Engineer: The target is a Clp R domain-containing protein from Mycolicibacterium: MAGDVSAHFSDDGRAAVAAATAAARDGSAAEVTSEHLLAGVLRHADQELRELLTPFGLTADTARRRCLPGRPGDPVVDAPAFSKRVKEILRLANLTARQDDGRIGCAGIFVALMLRRDSAVMAYLRDKAEVDRLTSAARALTQR

The starting nanobody is: EVQLVESGGGLVQAGGSLRLSCVASGITLKGNLNAWYRQPPGNERDWVATILNDKTVYADSVKGRFTVSRDNAKNTLYLQMNSLEPEDTATYYCWDFKSNIWGQGTLVTVSS

Modelled complex:
């Protein structure tokens, strides 16, 4: 659950999560999905992270377009809750942050999406070599 | 050379238990983030569990049934799997975050 992730977010990590929630609300989604989370991360990624991800087609625009709108008949939710998958990803991001610097930022959330093998990021990648290369490079950005 | 070697896989009936081991050489697991993944036949590799020191995170599909642990003296990562279901059939891999090294895997088959 989101309340069980008590690690400190960095400013960009907090902004990414807020943006993910806003994207879910604006799209009338029943919950915040990993696609929304990825869109929030890419919106608030710093220059280095953006430069790493753009060659794979991972941009704020492409991620936002992949966010599914709410289905007809779904209740309108003002503050949608995190999906089970997003909760897993944020817990994993918290654990990896504790190994590095203790705060969860955009790069750290992205690494957690990759470590979880989440379809939101895997859909952009062609083969195992791209997965391994991107994971390694993103991990390097989480370290000072 | 860094190497991770999994063992303990086999055939087990649904409801049964197995304990997997992953012995590391060339690196020390203590203080590092380690994980288990599994790859069901014909499917993609999927995350199972992660451990850093005394903290653990589990995929919802295995929470309450699987326990990851580490024996620092033996430099060995474990996965205790209880209440096994046919959907748990997969090759199980251990992984070390810092070195980005995978084991070669151990096959678990759960029959109904």
């Amino acid at each position: 659950m989101a309340g069980d992730v008590s690690a400190h977010f960095s400013d960009d990590g907090r902004a990414a999560v807020a943006a993910a929630t806003a994207a879910a609300r604006d799209g009338s989604a029943a919950e915040v999905t990993s696609e929304h989370l990825l869109a929030g991360v890419l919106r608030h990624a710093d220059q280095e992270l953006r430069e790493l991800l753009t060659p794979f087609g991972l941009t704020a625009d492409t991620a936002r377009r992949r966010c599914l709108p709410g289905r007809p008949g779904d209740p309108v939710v003002d503050a949608p809750a995190f999906s089970k998958r997003v909760k897993e990803i944020l817990r994993l991001a918290n654990l990896t942050a504790r190994q590095d610097d203790g705060r969860i930022g955009c790069a750290g959330i992205f690494v957690a999406l990759m470590l979880r093998r989440d379809s939101a990021v895997m859909a952009y990648l062609r083969d195992k070599a791209e997965v391994d290369r991107l994971t390694s490079a993103a991990r390097a950005l989480t370290q000072r | 050379e860094v190497q991770l070697v999994e063992s303990g896989g086999g055939l087990v009936q649904a409801g049964g238990s197995l304990r997997l081991s992953c012995v590391a050489s060339g690196i020390t697991l203590k203080g590092n983030l380690n994980a288990w993944y599994r790859q069901p036949p014909g499917n993609e590799r999927d995350w199972v569990a992660t451990i850093l020191n005394d903290k653990t995170v589990y995929a919802d599909s295995v929470k309450g049934r699987f326990t990851v642990s580490r024996d620092n003296a033996k430099n060995t990562l474990y996965l205790q799997m209880n209440s096994l279901e046919p959907e748990d059939t997969a090759t199980y891999y251990c992984w070390d975050f810092k070195s980005n090294i995978w084991g070669q895997g151990t096959l678990v088959t759960v029959s109904s």

Analyst: All structures and changes in binding here are computed, not measured.

Engineer: Numbering each chain sequentially, what does L33R+I51T+F97Y do to the nanobody?

Analyst: Predicted binding is far weaker. In the starting design, L33 in CDR1 rests against target L95 and T96, F97 in CDR3 lies against target Q99, L115 and R139, and I51 in CDR2 only grazes the target. The candidate has no reliable modelled placement, but a charged arginine plausibly suits that partly nonpolar patch poorly.

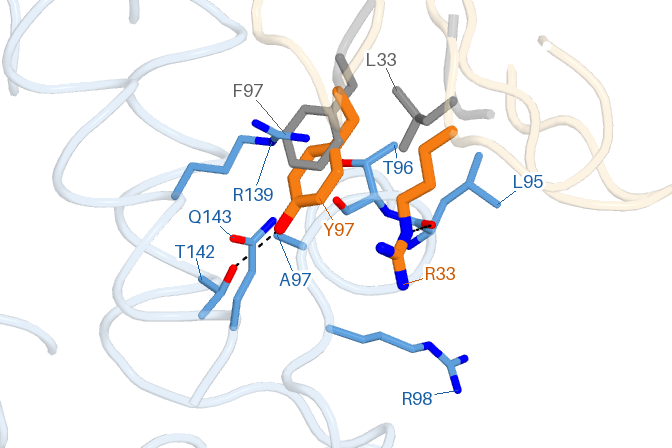
Binder F97Y and L33R near target L95, T96 and R139, with old side chains gray, new ones orange and target residues blue. These views use one predicted model apiece and draw its polar contacts as dashes; the description keeps to bonds found in a majority of the models.

Engineer: How about N32Y+K55V+V57D?

Analyst: It ranks far worse than the start and cannot be placed confidently. Binder N32 has little contact to lose, and replacing K55 removes a positive charge near target R98. V57, however, sits against target R91 and L95, so aspartate may sacrifice a useful hydrophobic contact in CDR2.

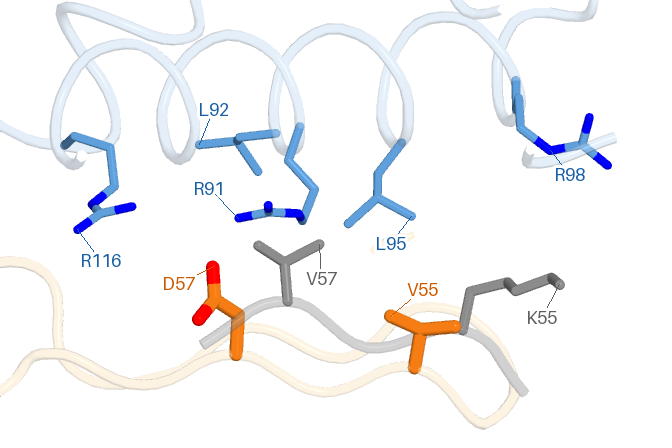
Binder V57D and K55V beside target R91, L95 and R98.

Engineer: And L52I+V57Q, both in CDR2?

Analyst: That is a large predicted loss. Binder L52 normally fits against target L95, R98 and Q99, on the helix that V57 also touches. Moving the branch point at 52 or adding a polar amide at 57 could spoil that fit, though the new contacts are too uncertain to tell.

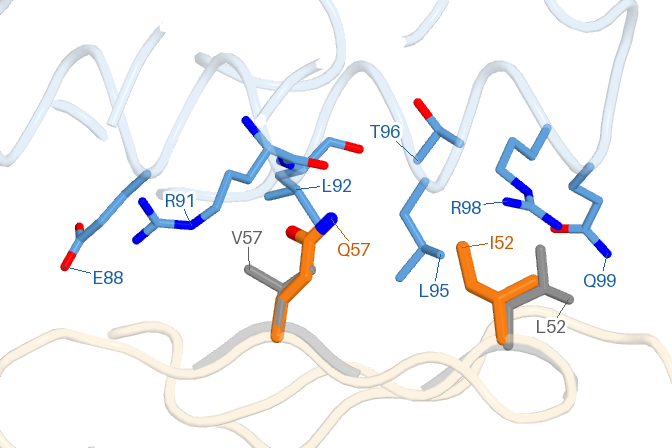
Binder L52I and V57Q, laid onto the earlier design's pose, near target R91, L95, R98 and Q99.

Engineer: What happens with V57L+S99D?

Analyst: Predicted binding is weaker. The longer leucine keeps target R91 and L95 and reaches L92, but binder W47 loses its own contact with L92, and binder G31 loses a backbone hydrogen bond to target Q99. Extra bulk may shift the binder. In CDR3, S99 skims target R139, whereas aspartate finds no steady partner.

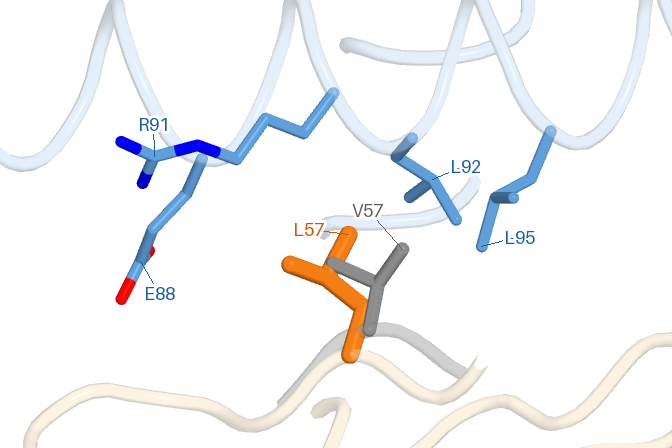
Binder V57L among target E88, R91, L92 and L95.

Engineer: Where does G31H+Y58L+N100Y rank?

Analyst: It ranks better and becomes the best design so far. Binder N100 hydrogen-bonds to target S136, while tyrosine lies against both S136 and R139, so its broader surface may help. Binder H31 keeps the backbone bond to target Q99, and position 58 stays marginal. The three replacements carry forward together, and none can be credited alone.

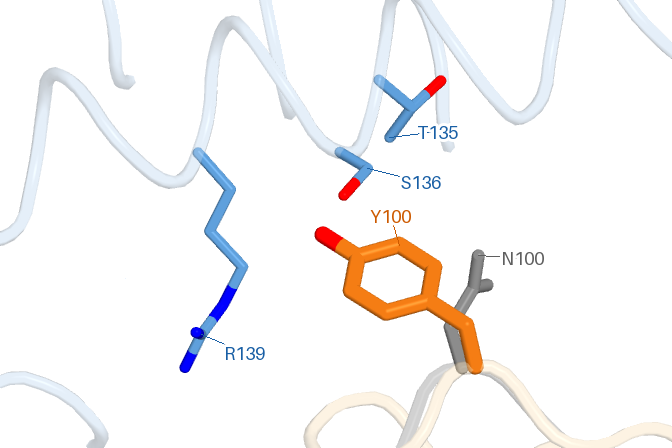
Binder N100Y beside target T135, S136 and R139.

Engineer: From there, what about T56S+V57G+F97Y+Y100S?

Analyst: The combination is computed to be highly unfavorable, with no dependable pose. Binder T56 has no steady contact, but glycine removes the valine side chain from target R91 and L95, and serine removes the ring from target S136 and R139. Those losses may matter, as may the hydroxyl added to binder F97, which sits by target V111 and L115.

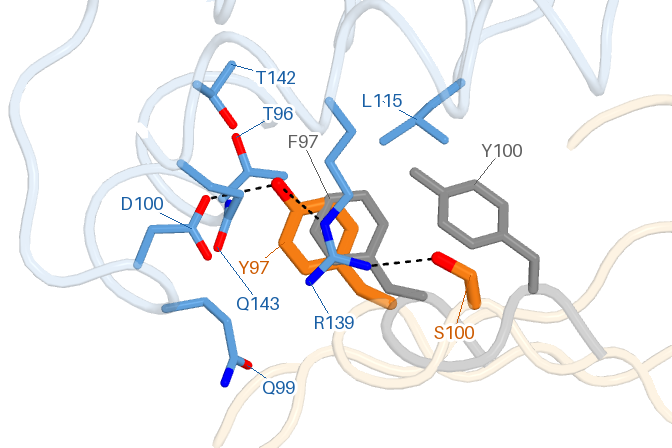
Binder F97Y and Y100S near target T96, Q99, L115 and R139.

Engineer: How does N32R+L52I+F97Y+Y100H fare?

Analyst: Predicted binding is much weaker. Binder Y97 gains hydrogen bonds to target D100 and R139, but H100 hardly reaches the target, I52 loses target R98, and R32 remains peripheral. The salt bridge from binder D46 to target R116 also goes, as does the backbone bond from binder H31. The new hydrogen bonds apparently do not repay the wider disruption.

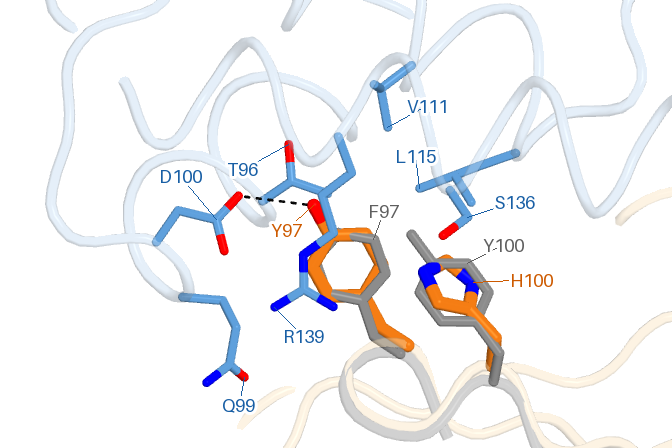
Binder F97Y and Y100H with target D100, L115, S136 and R139.

Engineer: What is the result for L58Y+F97Q?

Analyst: A predicted gain, making this the best design so far. Binder F97 lies against target T96, Q99, V111, L115 and R139, whereas glutamine hydrogen-bonds to target S136 and R139. Binder L33 shifts from target L95 and T96 to L115 and R139, perhaps covering surface the ring vacates. The restored Y58 makes a backbone hydrogen bond to target R91, while binder H31 loses its bond. Both replacements carry forward, and either could contribute.

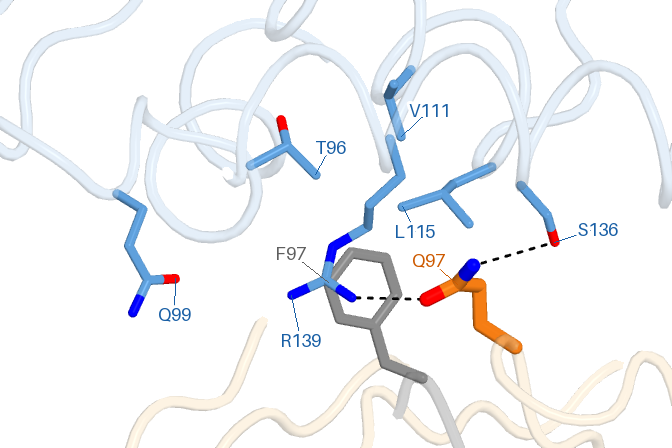
Binder F97Q with target V111, L115, S136 and R139.

Engineer: What does T50G+K55I+W95R do to that design?

Analyst: It ranks far worse, and its placement is unresolved. Binder T50 and K55 both meet target L95, with T50 also on L92, while W95 in CDR3 covers target L115 and D132. Arginine might in principle pair with that aspartate, but losing the tryptophan ring and the threonine side chain probably leaves the target's leucines less well covered.

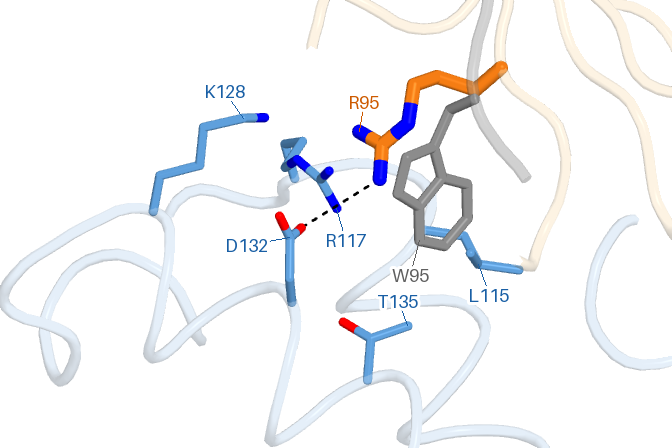
Binder W95R near target L115, R117 and D132.

Engineer: And L33M+V57L+A59P?

Analyst: The predicted loss is large, with no trustworthy pose to explain it. Binder L33 contacts target L115 and R139, and V57 contacts target R91, L92 and L95. Both stay hydrophobic, so shape may be the problem. Proline at binder position 59, at the edge of target E88, could also strain the backbone.

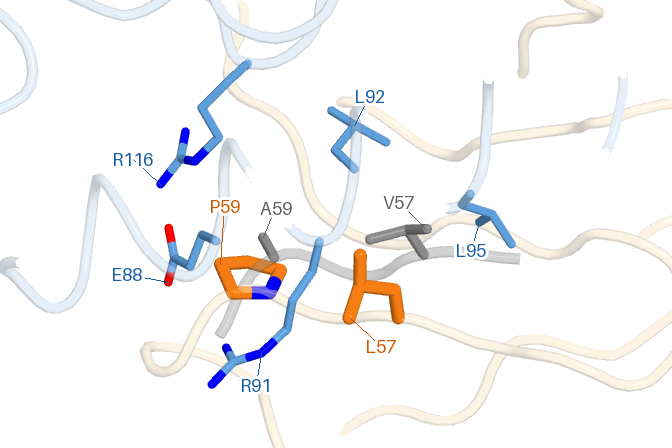
Binder V57L and A59P beside target E88, R91, L92 and L95.

Engineer: How does N53G+K55R compare?

Analyst: This pair is computed to be unfavorable. Binder position 53 has no steady contact either way. R55 keeps target L95 but also presses against target R98, bringing positive charges together. Despite some added packing elsewhere, binder Q97 loses its hydrogen bond to target R139, and binder W47 and W95 lose contacts. Repulsion and these shifts may both contribute.

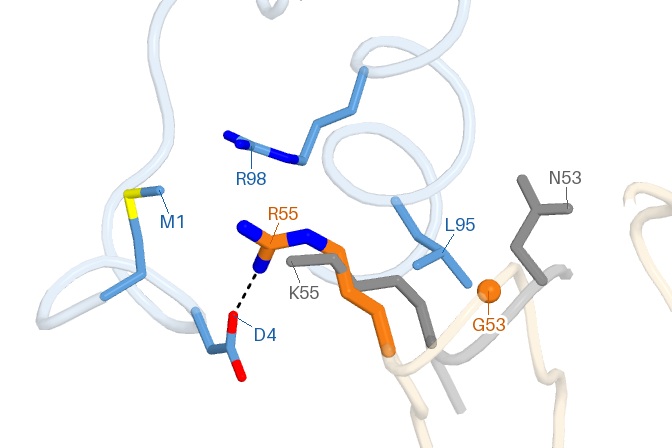
Binder K55R and N53G with target L95 and R98.

Engineer: What about L33I+L52R+Y58K?

Analyst: Predicted binding is weaker. Binder I33 touches target T96 in place of L115 and R139, and K58 lacks the backbone bond to target R91. Binder D60 switches its salt bridge from target R91 to K84. R52 gains a hydrogen bond to the backbone of target L95, seemingly too little to compensate.

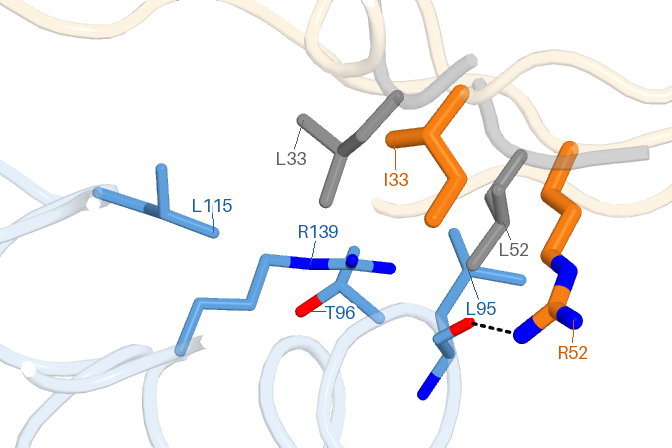
Binder L33I and L52R near target L95, T96, L115 and R139.

Engineer: Where does T50A+Q97N+Y100P land?

Analyst: It ranks about the same, so the best design so far stays. Binder A50 only brushes target L92 and L95, N97 rests on target R139 without glutamine's hydrogen bonds, and P100 meets target D132 instead of R133 and S136. Binder L33 and L52 both pick up target L95, which may offset the losses.

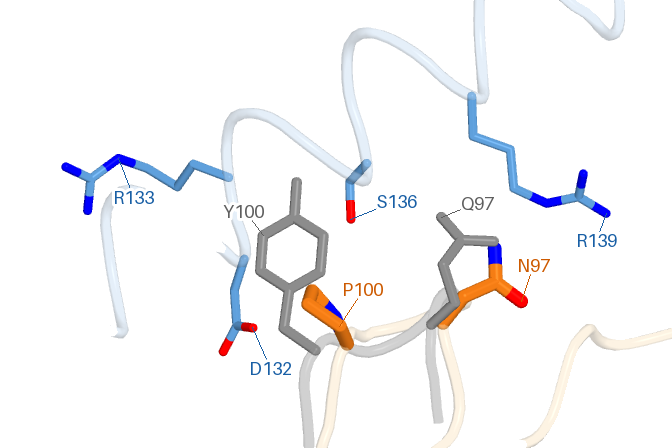
Binder Q97N and Y100P with target D132, R133, S136 and R139.

Engineer: What comes of H31G+I51T+N53G+Y100N?

Analyst: Predicted binding is stronger, and all four replacements pass into the best design so far. Binder N100 sits against target D132, whereas tyrosine lies on R133 and S136, and binder W95 gives up its D132 contact. Binder positions 31 and 53 have no steady contact before or after, and T51 just grazes target L95. These contacts do not explain the gain.

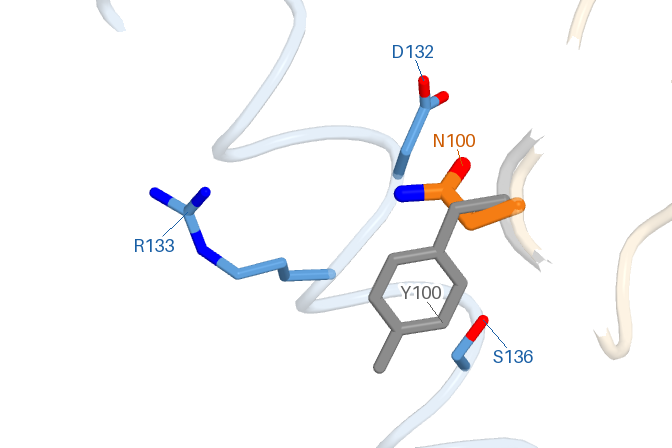
Binder Y100N beside target D132, R133 and S136.

Engineer: On that background, how does L33P+T50E+L52R do?

Analyst: It is computed to be very unfavorable, and the modelled binder adopts a different pose. The original residues cover target L115, L92 and L95. Now binder P33 has no steady partner, E50 forms a salt bridge with target R66, and R52 meets target A123 and Y124. Proline and two charges together seem a poor match for the original leucine surface.

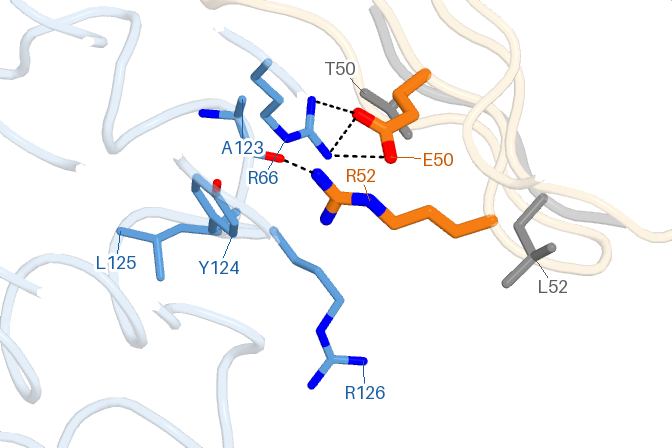
Binder L52R and T50E, with the old binder laid onto the new pose, near target R66, A123 and Y124.

Engineer: And Y58N+A59S?

Analyst: Predicted binding is essentially unchanged, and the candidate is not kept. Binder S59 adds a hydrogen bond to target E88, which alanine only skims, while position 58 stays at the fringe. A bond at the rim may gain little because water can satisfy the same groups.

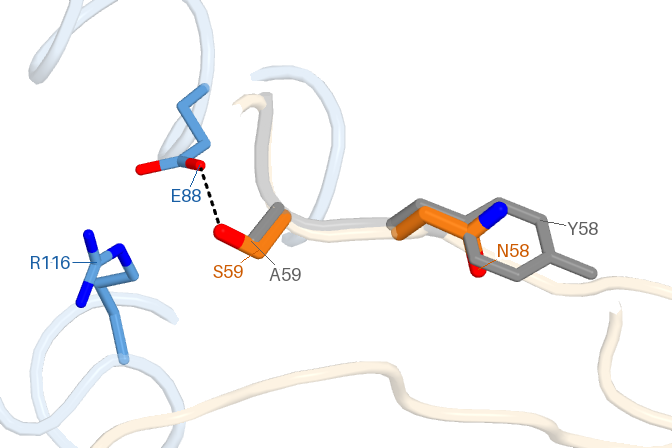
Binder Y58N and A59S with target E88 and R116.

Engineer: What does G31N+T51I+L52K+Q97F give?

Analyst: A large predicted loss. Binder F97 returns to target V111 and L115 but forfeits glutamine's hydrogen bonds to target S136 and R139. K52 trades packing against target L95 for a bond to the backbone of target A97, while binder N31 and I51 make no steady contact. Binder L33, W47 and N100 also lose contacts. This fits a preference for glutamine at 97 without isolating it.

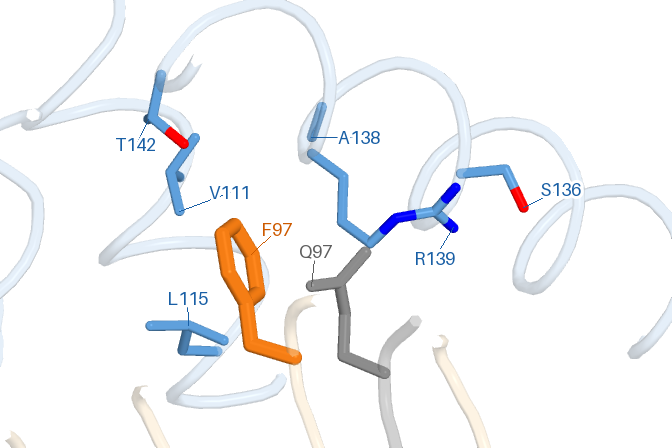
Binder Q97F among target V111, L115, S136 and R139.

Engineer: How about L33I+L52G?

Analyst: That candidate ranks worse. Binder I33 no longer covers target L115 and R139, and G52 scarcely reaches target L95. Although binder W102 gains contact with target R117, Q97 loses side-chain hydrogen bonds to target S136 and R139. The leucines may therefore help position CDR3 as well as supply their own packing.

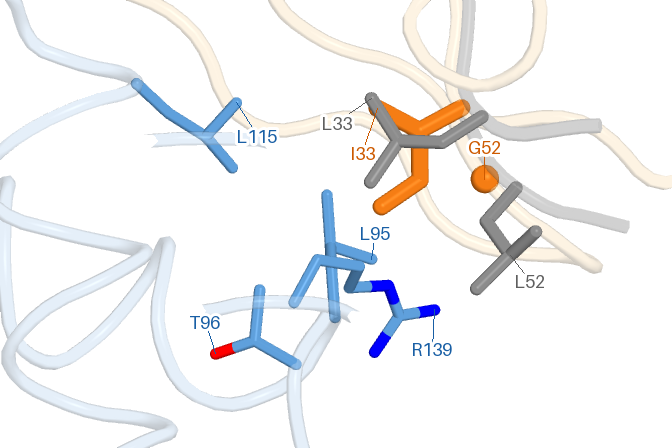
Binder L33I and L52G near target L95, T96, L115 and R139.

Engineer: Which design is best overall?

Analyst: The one carrying I51T+N53G+F97Q relative to the start, since positions 31, 58 and 100 have reverted. It ranks far better than the starting nanobody and has a confidently predicted interface.

Its sequence is: EVQLVESGGGLVQAGGSLRLSCVASGITLKGNLNAWYRQPPGNERDWVATTLGDKTVYADSVKGRFTVSRDNAKNTLYLQMNSLEPEDTATYYCWDQKSNIWGQGTLVTVSS

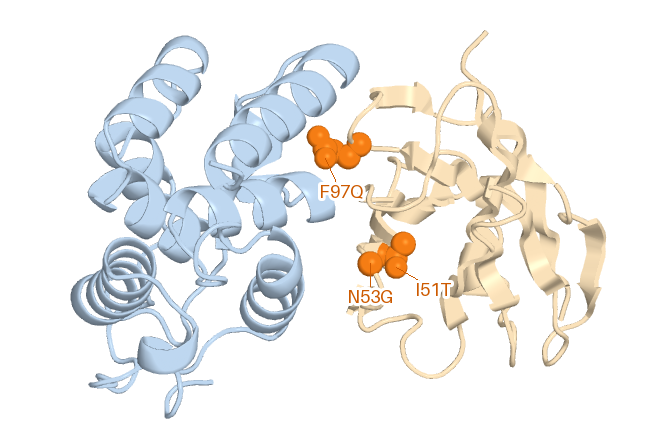
The whole final complex, with the target pale blue, the binder pale orange and the side chains that differ from the start as orange spheres.

Engineer: So what does this target want from a binder?

Analyst: The predictions favor closely fitted, largely nonpolar cover for the target's helical leucines. Binder T50, L52, V57 and W47 cover target L92 and L95, while binder L33 and W95 cover target L115. Every candidate replacing L33, L52 or V57 ranks worse, even with similar side chains, though each also carries other replacements.

Around that core, they favor polar partners, with binder Q97 hydrogen-bonding to target S136 and R139. The framework takes part too: binder D46 and D60 form salt bridges with target R116 and R91 respectively, Y37 bonds to the backbone of target L115, and W102 bonds to target D132. Binder positions 58 and 100 appear more tolerant, and T51 and G53 come with a predicted gain despite having no clear contact role.

The predictions argue against charges or glycine in place of the residues covering the leucines, tyrosine at binder 97, and arginine at binder 55 beside target R98. They also give no reason to count on an extra hydrogen bond when it lies at the rim or the surrounding fit suffers.